The target is an OmpR/PhoB-type domain-containing protein from Halomonas, and the sequence shown may be just one domain of it.

Target sequence: MTVAQHFPVQGWSLGLTVDRFMQSDFQDGDLVSHDWLRWALDINDQAVRENEFILLERMDALKTTLLHDHQIALQNVRGRGYRLVPPSEQARYAAEEVSRYMSKGLRKANSLLTHTRLNQLDTDERRRHTDTEIRVAALSGMVEKGNRDVFALFKASQ

The binder is a 64-residue minibinder with three helices.

Starting design: QDDDDDDDDFDDDDDDSGGIRDFFPAAQILLAYIRRNTDDPELVERLGAMILFFAALMAELESQ

A model of the two together, with the target as the first chain:
């Protein structure tokens, strides 16, 4: 009888998923299929019906733990699965991810700022909106310079 | 529809709520690489400041 068991019943366990991954003998450059990931992350139809984002949440937890605790980076390969990024490619992949994320965030920020109902803002709110526009523009310049500096390092290593 | 339609759930992760959580690990890898592969410590500091500024600004905008 397990009712006296002190461990709660848990559906998904990150530790178990990590163990399954480490035991599967994946090599650098291997593709981890979406089917394998659904199995390892315990994704079933009921879990998805209860939380449409459950796969993304569990995948994020797995990616983070594999990276931080095991130094394994996973790259999404659209329509195919996640690739184990060889260590020799990891810095370039990280630079591309940082650049892509910042570009998307800045586009979103500009969209929000451009489509603000300014006529409904008071003087202080309008001033804060303009300050934010200036900060987004300054950050955009920093990102452009940062991208050039970073990718120049990868070119110099040829 | 798609022959492997369950796979689309994985392919949209770059726009989801986990975006900031993916960003910081990638930024940490990048900064560690640059620190090991350049003699310019100011580059690492500048890029770190840029990343923190970006993260703070996006968080402020999303709290609106």
């Amino acid at each position: 009888m397990t009712v006296a068991q002190h461990f709660p019943v848990q559906g998904w366990s990150l530790g178990l998923t990590v163990d399954r991954f480490m035991q599967s003998d994946f090599q650098d450059g291997d593709l981890v299929s979406h089917d394998w990931l659904r199995w390892a992350l315990d994704i079933n139809d009921q879990a998805v019906r209860e939380n449409e984002f459950i796969l993304l949440e569990r995948m994020d937890a797995l990616k983070t733990t594999l990276l931080h605790d095991h130094q394994i980076a996973l790259q999404n390969v659209r329509g195919r699965g996640y690739r184990l990024v060889p260590p020799s490619e990891q810095a370039r992949y990280a630079a591309e991810e940082v650049s892509r994320y910042m570009s998307k965030g800045l586009r979103k920020a500009n969209s929000l700022l451009t489509h603000t109902r300014l006529n409904q803002l008071d003087t202080d709110e309008r001033r804060r909106h303009t300050d934010t526009e200036i900060r987004v523009a300054a950050l955009s310049g920093m990102v452009e310079k940062g991208n050039r500096d970073v990718f120049a390092l990868f070119k110099a290593s040829q | 529809q798609d022959d492997d339609d369950d796979d689309d759930d994985f392919d949209d992760d770059d726009d989801d709520s986990g975006g900031i959580r993916d960003f910081f690990p990638a930024a940490q890898i990048l900064l560690a690489y640059i620190r090991r592969n350049t003699d310019d410590p100011e580059l690492v500091e500048r890029l770190g400041a840029m990343i923190l500024f970006f993260a703070a600004l996006m968080a402020e905008l999303e709290s609106q």

The site is largely helical. The binder's acidic first helix lies by the target's H34, R38 and L55. Its second helix crosses the target's A94, V98 and Y101, and its third runs along a mostly nonpolar surface between the target's R135 and D149.

All structures and outcomes here come from computation, and none has been verified by measurement. Each design mutates the incumbent, the best binder so far, and is compared with it.

## Design 1

What happens when the binder takes D14→E, F53→N and E62→I together?

Prediction: The design ranks worse, and the starting sequence remains the incumbent. Before mutation, the backbone of D14 hydrogen-bonds to the target's K104, F53 rests against the target's R135, L139 and M142, and E62 has no steady partner. The variant cannot be placed reliably. Trading an aromatic ring for a small polar amide is a plausible cause, though no mutation is tested alone.

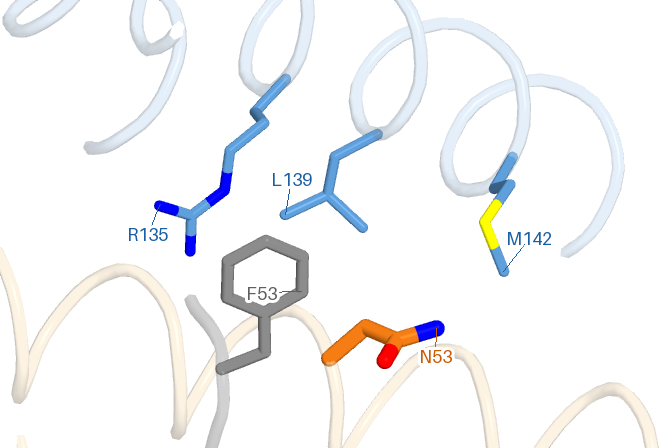
F53→N beside the target's R135, L139 and M142, with the old side chain gray, the new one orange and target residues blue. Each close-up shows one of several predicted models, with close polar atoms joined by dashes; a bond that most other predictions lack is treated as absent in the text.

## Design 2

How does the binder fare with F10→W, I20→V and E62→Q?

Prediction: It is a poorer predicted binder and is set aside. W10 occupies the same pocket as F10, among the target's H34, L37, R38, L55, M59 and Y82, and adds a backbone hydrogen bond to Y82. However, the binder's D9 lets go of the target's L55, and D11 of the target's R78 and G79, perhaps because the larger ring shifts its neighbours. V20 still touches the target's Y101 but lacks the backbone hydrogen bond of I20. Position 62 stays unengaged.

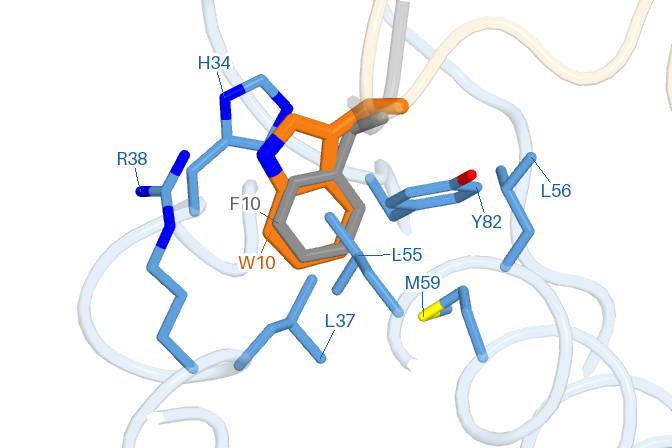
F10→W among the target's H34, L37, R38, L55, M59 and Y82.

## Design 3

What does D9→E, in the first helix, do on its own?

Prediction: The ranking is essentially unchanged, so the incumbent stays. Glutamate carries the same charge one carbon farther out, and it leans on the target's L55 just as aspartate does.

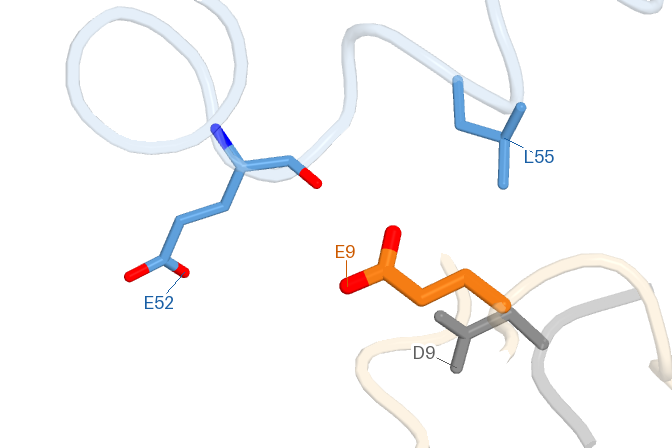
D9→E near the target's E52 and L55.

## Design 4

What follows from combining D11→I, F23→D and E60→F?

Prediction: A large predicted loss follows, and the mutations are dropped. In the incumbent, D11 touches the target's R78 and hydrogen-bonds to its G79 backbone, F23 nestles against its V98, Y101 and M102, and E60 forms a salt bridge with its R135. The variant has no dependable binding pose. Each mutation reverses a residue's character, making polar sites greasy or a greasy site charged, so any could contribute.

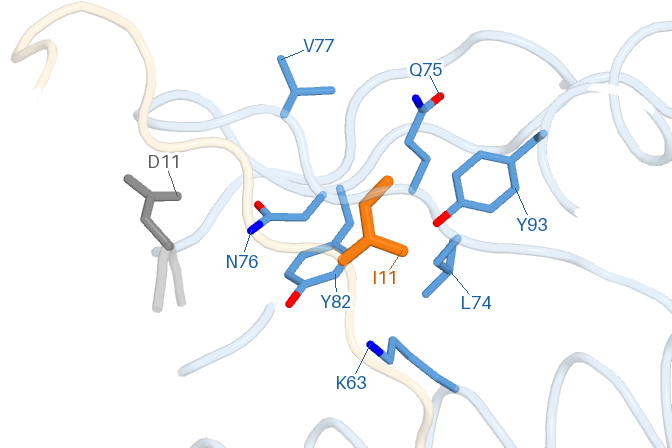
D11→I overlaid on the incumbent's pose, near the target's N76, V77 and Y82.

## Design 5

How does the aromatic set D16→Y, F23→Y and L57→F compare?

Prediction: It is level with the incumbent by the score and is not kept. Y23 retains the target contacts of F23, while Y16, like D16, finds no steady partner. F57 adds the target's L139 to R135 and V136, and the binder's L47 and M50 also gain contacts. Meanwhile, the binder's F53 slips off the target's R135 and M142, and I20 loses its backbone hydrogen bond. The changes may simply cancel.

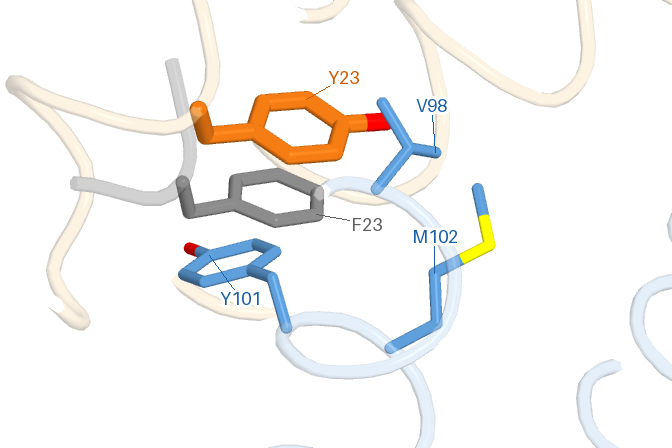
F23→Y against the target's V98, Y101 and M102.

## Design 6

What is the effect of L30→F, in the second helix?

Prediction: This mutation is predicted to destabilize the complex greatly, and L30 stays. Leucine fits against the target's A95 and V98, whereas the phenylalanine variant finds no convincing pose. Both residues are hydrophobic, so shape is the likely problem: a broad, rigid ring may not fit here.

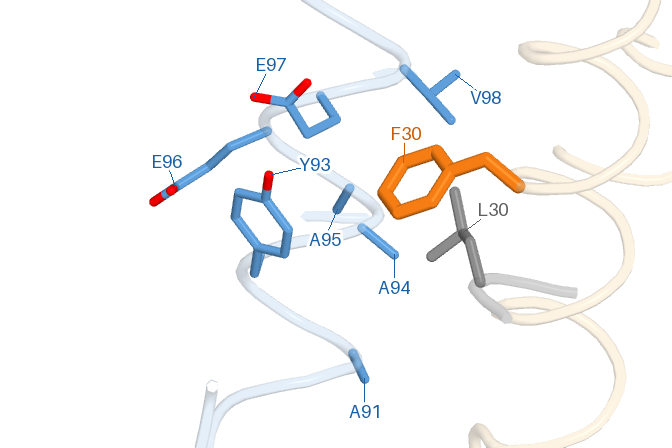
L30→F overlaid on the incumbent's pose, near the target's A94, A95 and V98.

## Design 7

And what of L43→V, in the third helix?

Prediction: The variant is far inferior by the score and is discarded. L43 lies against the target's D149, but with valine the binder's placement becomes uncertain. Valine is shorter and less favourable in helices, so either lost reach or a weakened helix could explain this.

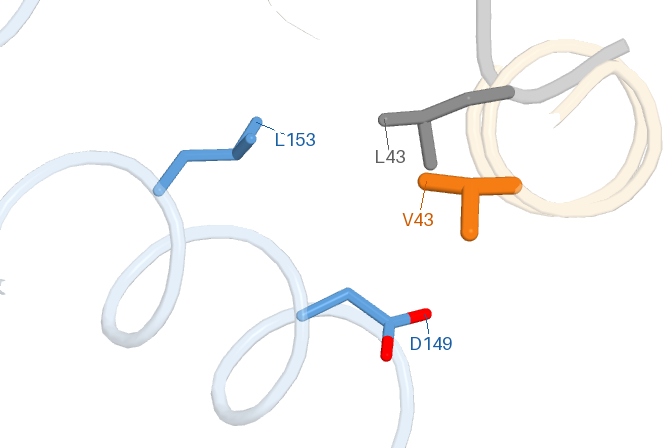
L43→V near the target's D149 and L153.

## Design 8

Where do D2→E, D9→E and L43→F leave the binder?

Prediction: They bring a predicted gain, and all three enter the new incumbent. F43 keeps leucine's contact with the target's D149 and also reaches V150. E9 stays on the target's L55 and now forms a salt bridge with R38, while position 2 remains free. The binder's R46 loses both its salt bridge to the target's D149 and its closeness to the like-charged K145, and I20 loses its backbone hydrogen bond. Since D9→E alone is neutral, the added packing of F43 is an appealing explanation, but it is not isolated.

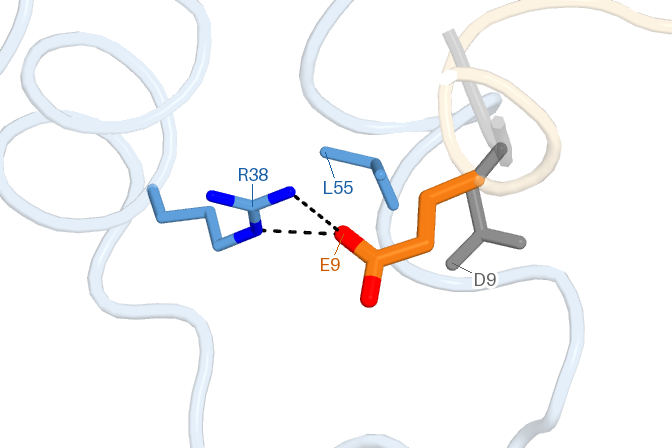
D9→E beside the target's R38 and L55.

## Design 9

What does E60→R do near the end of the third helix?

Prediction: The design ranks far worse, so E60 is retained. Glutamate forms a salt bridge with the target's R135, and arginine puts a positive charge beside that same positive residue. Replacing attraction with repulsion probably accounts for the loss. The binder's R21 also leaves the target's D60.

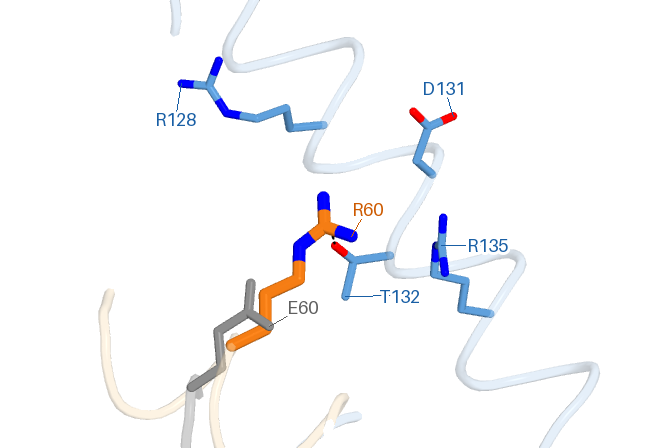
E60→R near the target's D131, T132 and R135.

## Design 10

How do E9→R, F23→E and E60→K perform together?

Prediction: The result is a much poorer predicted binder, with no change of incumbent. E9 and E60 pair with the target's R38 and R135, and both become positive, while the ring that covers the target's V98, Y101 and M102 becomes an acid. No reliable pose emerges. Design 9 suggests that the reversal at position 60 could suffice, so the cost of the other mutations is unknown.

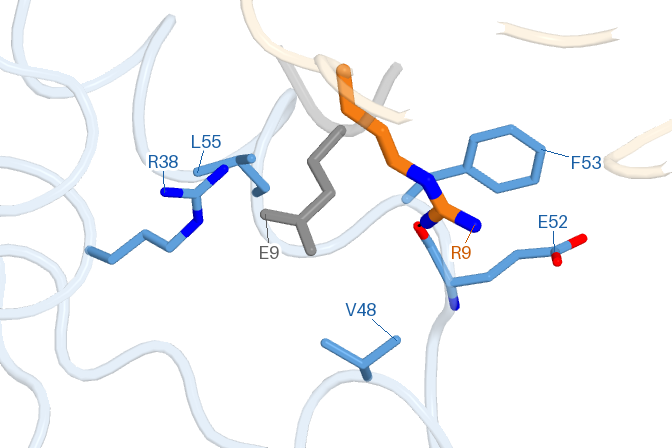
E9→R near the target's R38, E52 and L55.

## Design 11

What comes of D5→I, in the first helix?

Prediction: The rank hardly moves, and D5 stays. Neither side chain holds a steady contact with the target, which may be why such different chemistry is tolerated. Far away, the binder's R46 regains its salt bridge to the target's D149, without evident benefit.

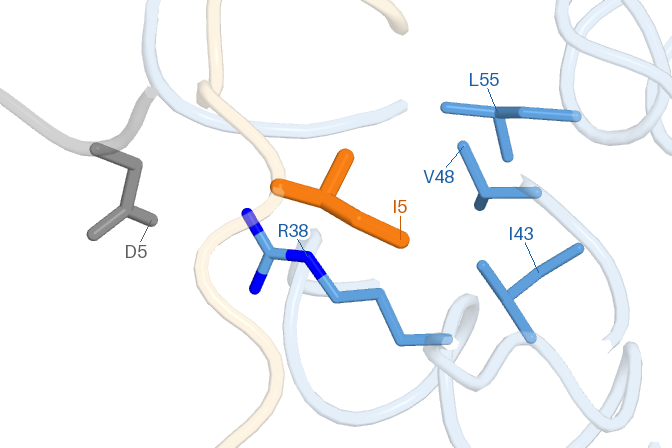
D5→I near the target's R38, V48 and L55, with the earlier binder overlaid on the new pose.

## Design 12

How does the second helix respond to P25→D?

Prediction: The mutation is predicted to stabilize the complex greatly, and this design becomes the incumbent. Proline only grazes the target's L67. Aspartate settles against both L67 and H68 and hydrogen-bonds to the histidine. It also restores the backbone NH that proline lacks, which may help the helix.

The binder's loop gains too: D11 adds a backbone hydrogen bond to the target's R78, and D12 meets the target's L56. I20 recovers its backbone bond to the target's Y101, although R21 leaves the target's D60. One mutation seems to improve the seating of a whole region.

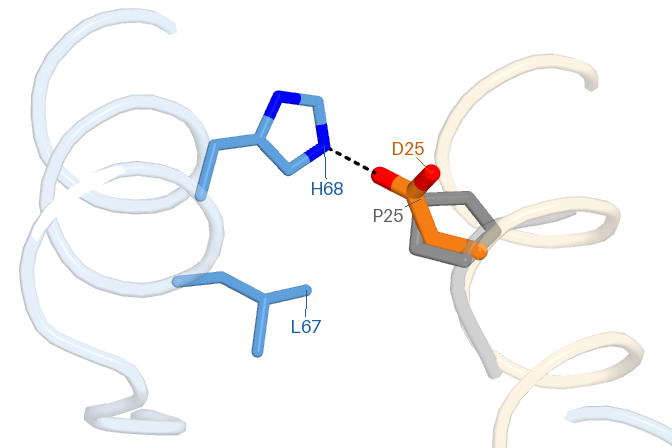
P25→D beside the target's L67 and H68.

## Design 13

What is the outcome of D15→N, A26→V and F54→L?

Prediction: The design ranks far below the incumbent and is dropped. D15 only brushes the target's K104, but A26 sits against the target's A94, and F54 spans its Y101, M102, G105, L106 and L139. The variant's pose is unresolved. Valine might crowd a close fit, or leucine might underfill the space held by the ring.

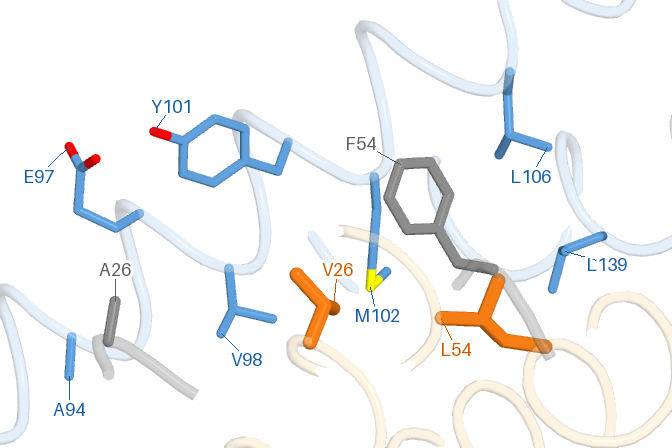
F54→L and A26→V, with the target's A94, V98, Y101, M102, L106 and L139.

## Design 14

How does the binder take D5→E, D11→E and L52→A?

Prediction: It roughly ties with the incumbent, which stays. Positions 5 and 52 have no steady target contact before or after. D11 hydrogen-bonds to the target's N76, R78 and G79, whereas E11 merely skims N76, and I20 again loses its backbone bond. The contacts do not explain why these losses cost so little.

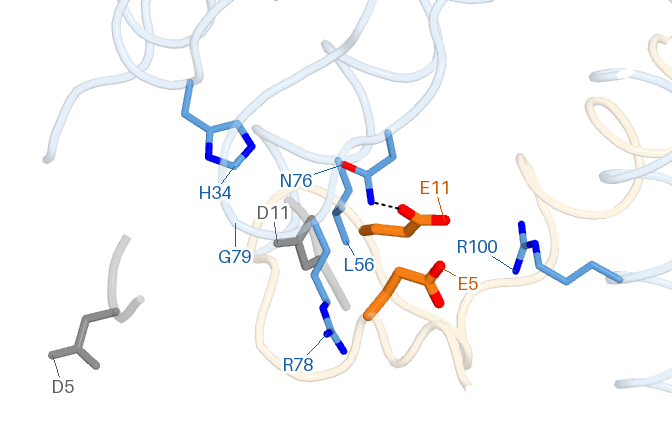
D11→E and D5→E, with the target's H34, N76, R78 and G79.

## Design 15

What results from D11→E with L30→R and L61→Q?

Prediction: The predicted loss is large, and nothing is carried forward. In the incumbent, L30 is tucked against the target's A95, V150 and F154, and L61 against its A109. The variant cannot be positioned with confidence. Since D11→E is tolerated in design 14, suspicion falls on the leucine replacements, especially the charge introduced into nonpolar surroundings at position 30.

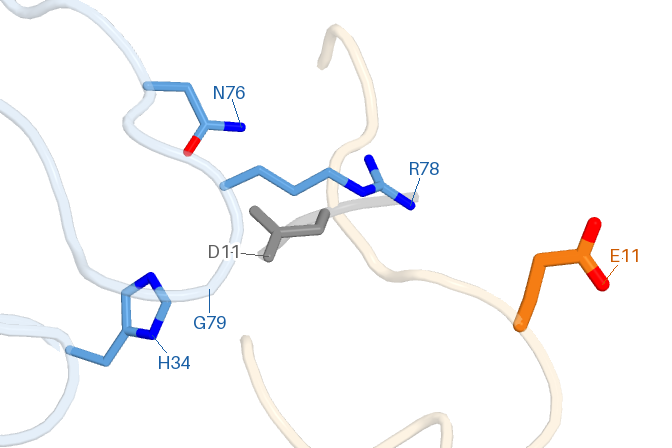
D11→E overlaid on the incumbent's pose, near the target's N76, R78 and G79.

## Design 16

What does G18→R do in the loop before the second helix?

Prediction: It makes no appreciable difference to the ranking, so G18 remains. Glycine hardly reaches the target's D60, and arginine lies against it without forming a salt bridge. The binder's D8 and F10 gain hydrogen bonds, while D11 exchanges its earlier contacts with the target's R78 and G79 for a salt bridge to R78. The contacts appear rearranged with no net advantage.

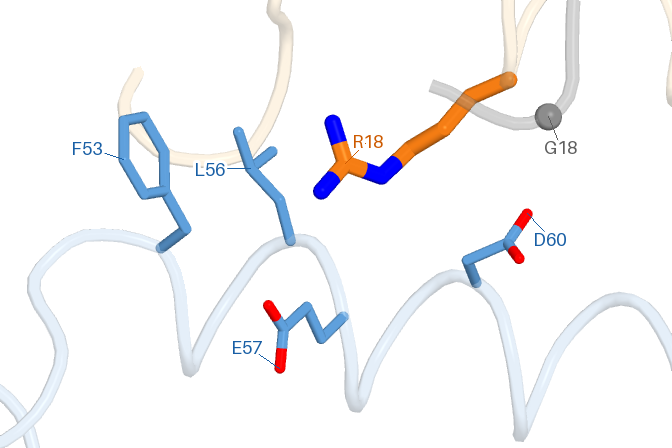
G18→R near the target's L56, E57 and D60.

## Design 17

How do L30→F, F53→Y and L57→Y fare as a group?

Prediction: They are far inferior by the score, and the incumbent stands. No trustworthy pose is found. L30→F, already costly alone in design 6, again puts a ring where leucine fits, here against the target's A95, V150 and F154. That leaves open whether tyrosines could replace F53 and L57, which cover the target's surface around R135.

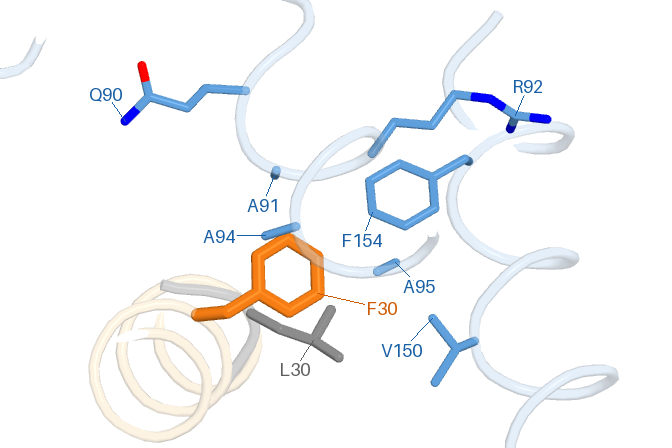
L30→F overlaid on the incumbent's pose, near the target's A95, V150 and F154.

## Design 18

What happens with D15→R, G19→A and F54→K?

Prediction: This is a far poorer predicted binder, and it is not adopted. D15 and G19 have only glancing contact with the target's K104 and Y101, respectively, while F54 fills a broad hydrophobic patch. The variant has no well-defined pose. Lysine in that patch is the likeliest cause, though R15 might also be repelled by the target's K104.

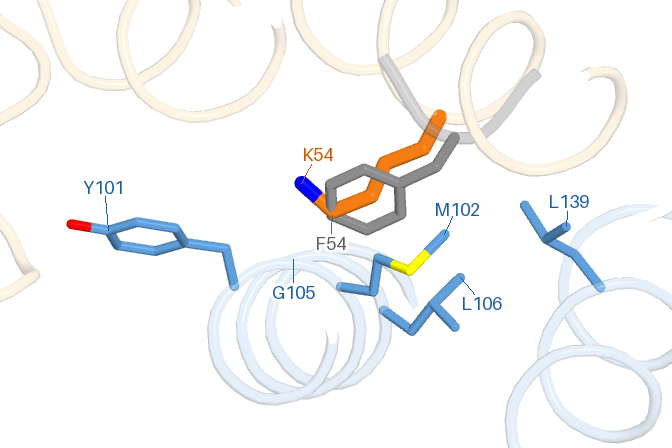
F54→K among the target's Y101, M102, G105, L106 and L139.

## What the target favours

The best design overall is design 12, which carries D2→E, D9→E, L43→F and P25→D and ranks far better than the start.

Final design: QEDDDDDDEFDDDDDDSGGIRDFFDAAQILLAYIRRNTDDPEFVERLGAMILFFAALMAELESQ

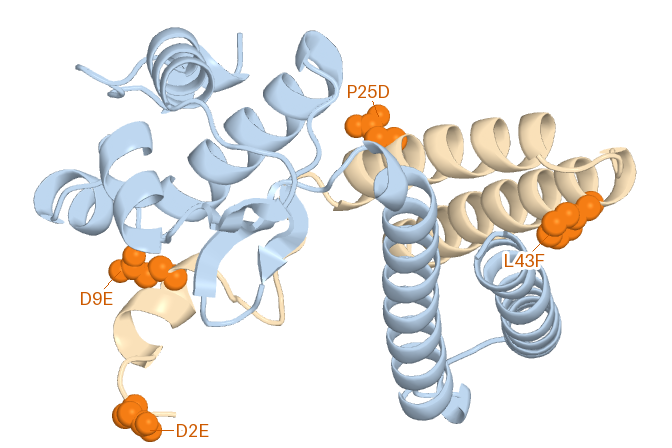
The whole final complex, with the target pale blue, the binder pale orange and side chains that differ from the start as orange spheres.

The predictions favour a hydrophobic core. The binder's F10 fills the pocket by the target's L37 and M59, while its F23, M50, F53, F54 and L57 cover the surface from the target's V98 to V143. Position 23 appears to accept tyrosine, and position 57 phenylalanine. Size seems to matter locally: position 30 prefers leucine to phenylalanine, whereas position 43 does poorly with valine and accommodates phenylalanine.

Around that core, the predictions favour well-placed acids. The clearest cases are the binder's D25, beside the target's H68, and E60, paired with the target's R135. Support for the binder's E9 and D11 is weaker, and side chains without steady contacts, such as that at position 5, seem to matter little.

They argue against proline at binder position 25 and a positive charge at 60. Charged or small polar residues at 23, 30, 53 and 54 also look unfavourable, although these are seen only alongside other mutations.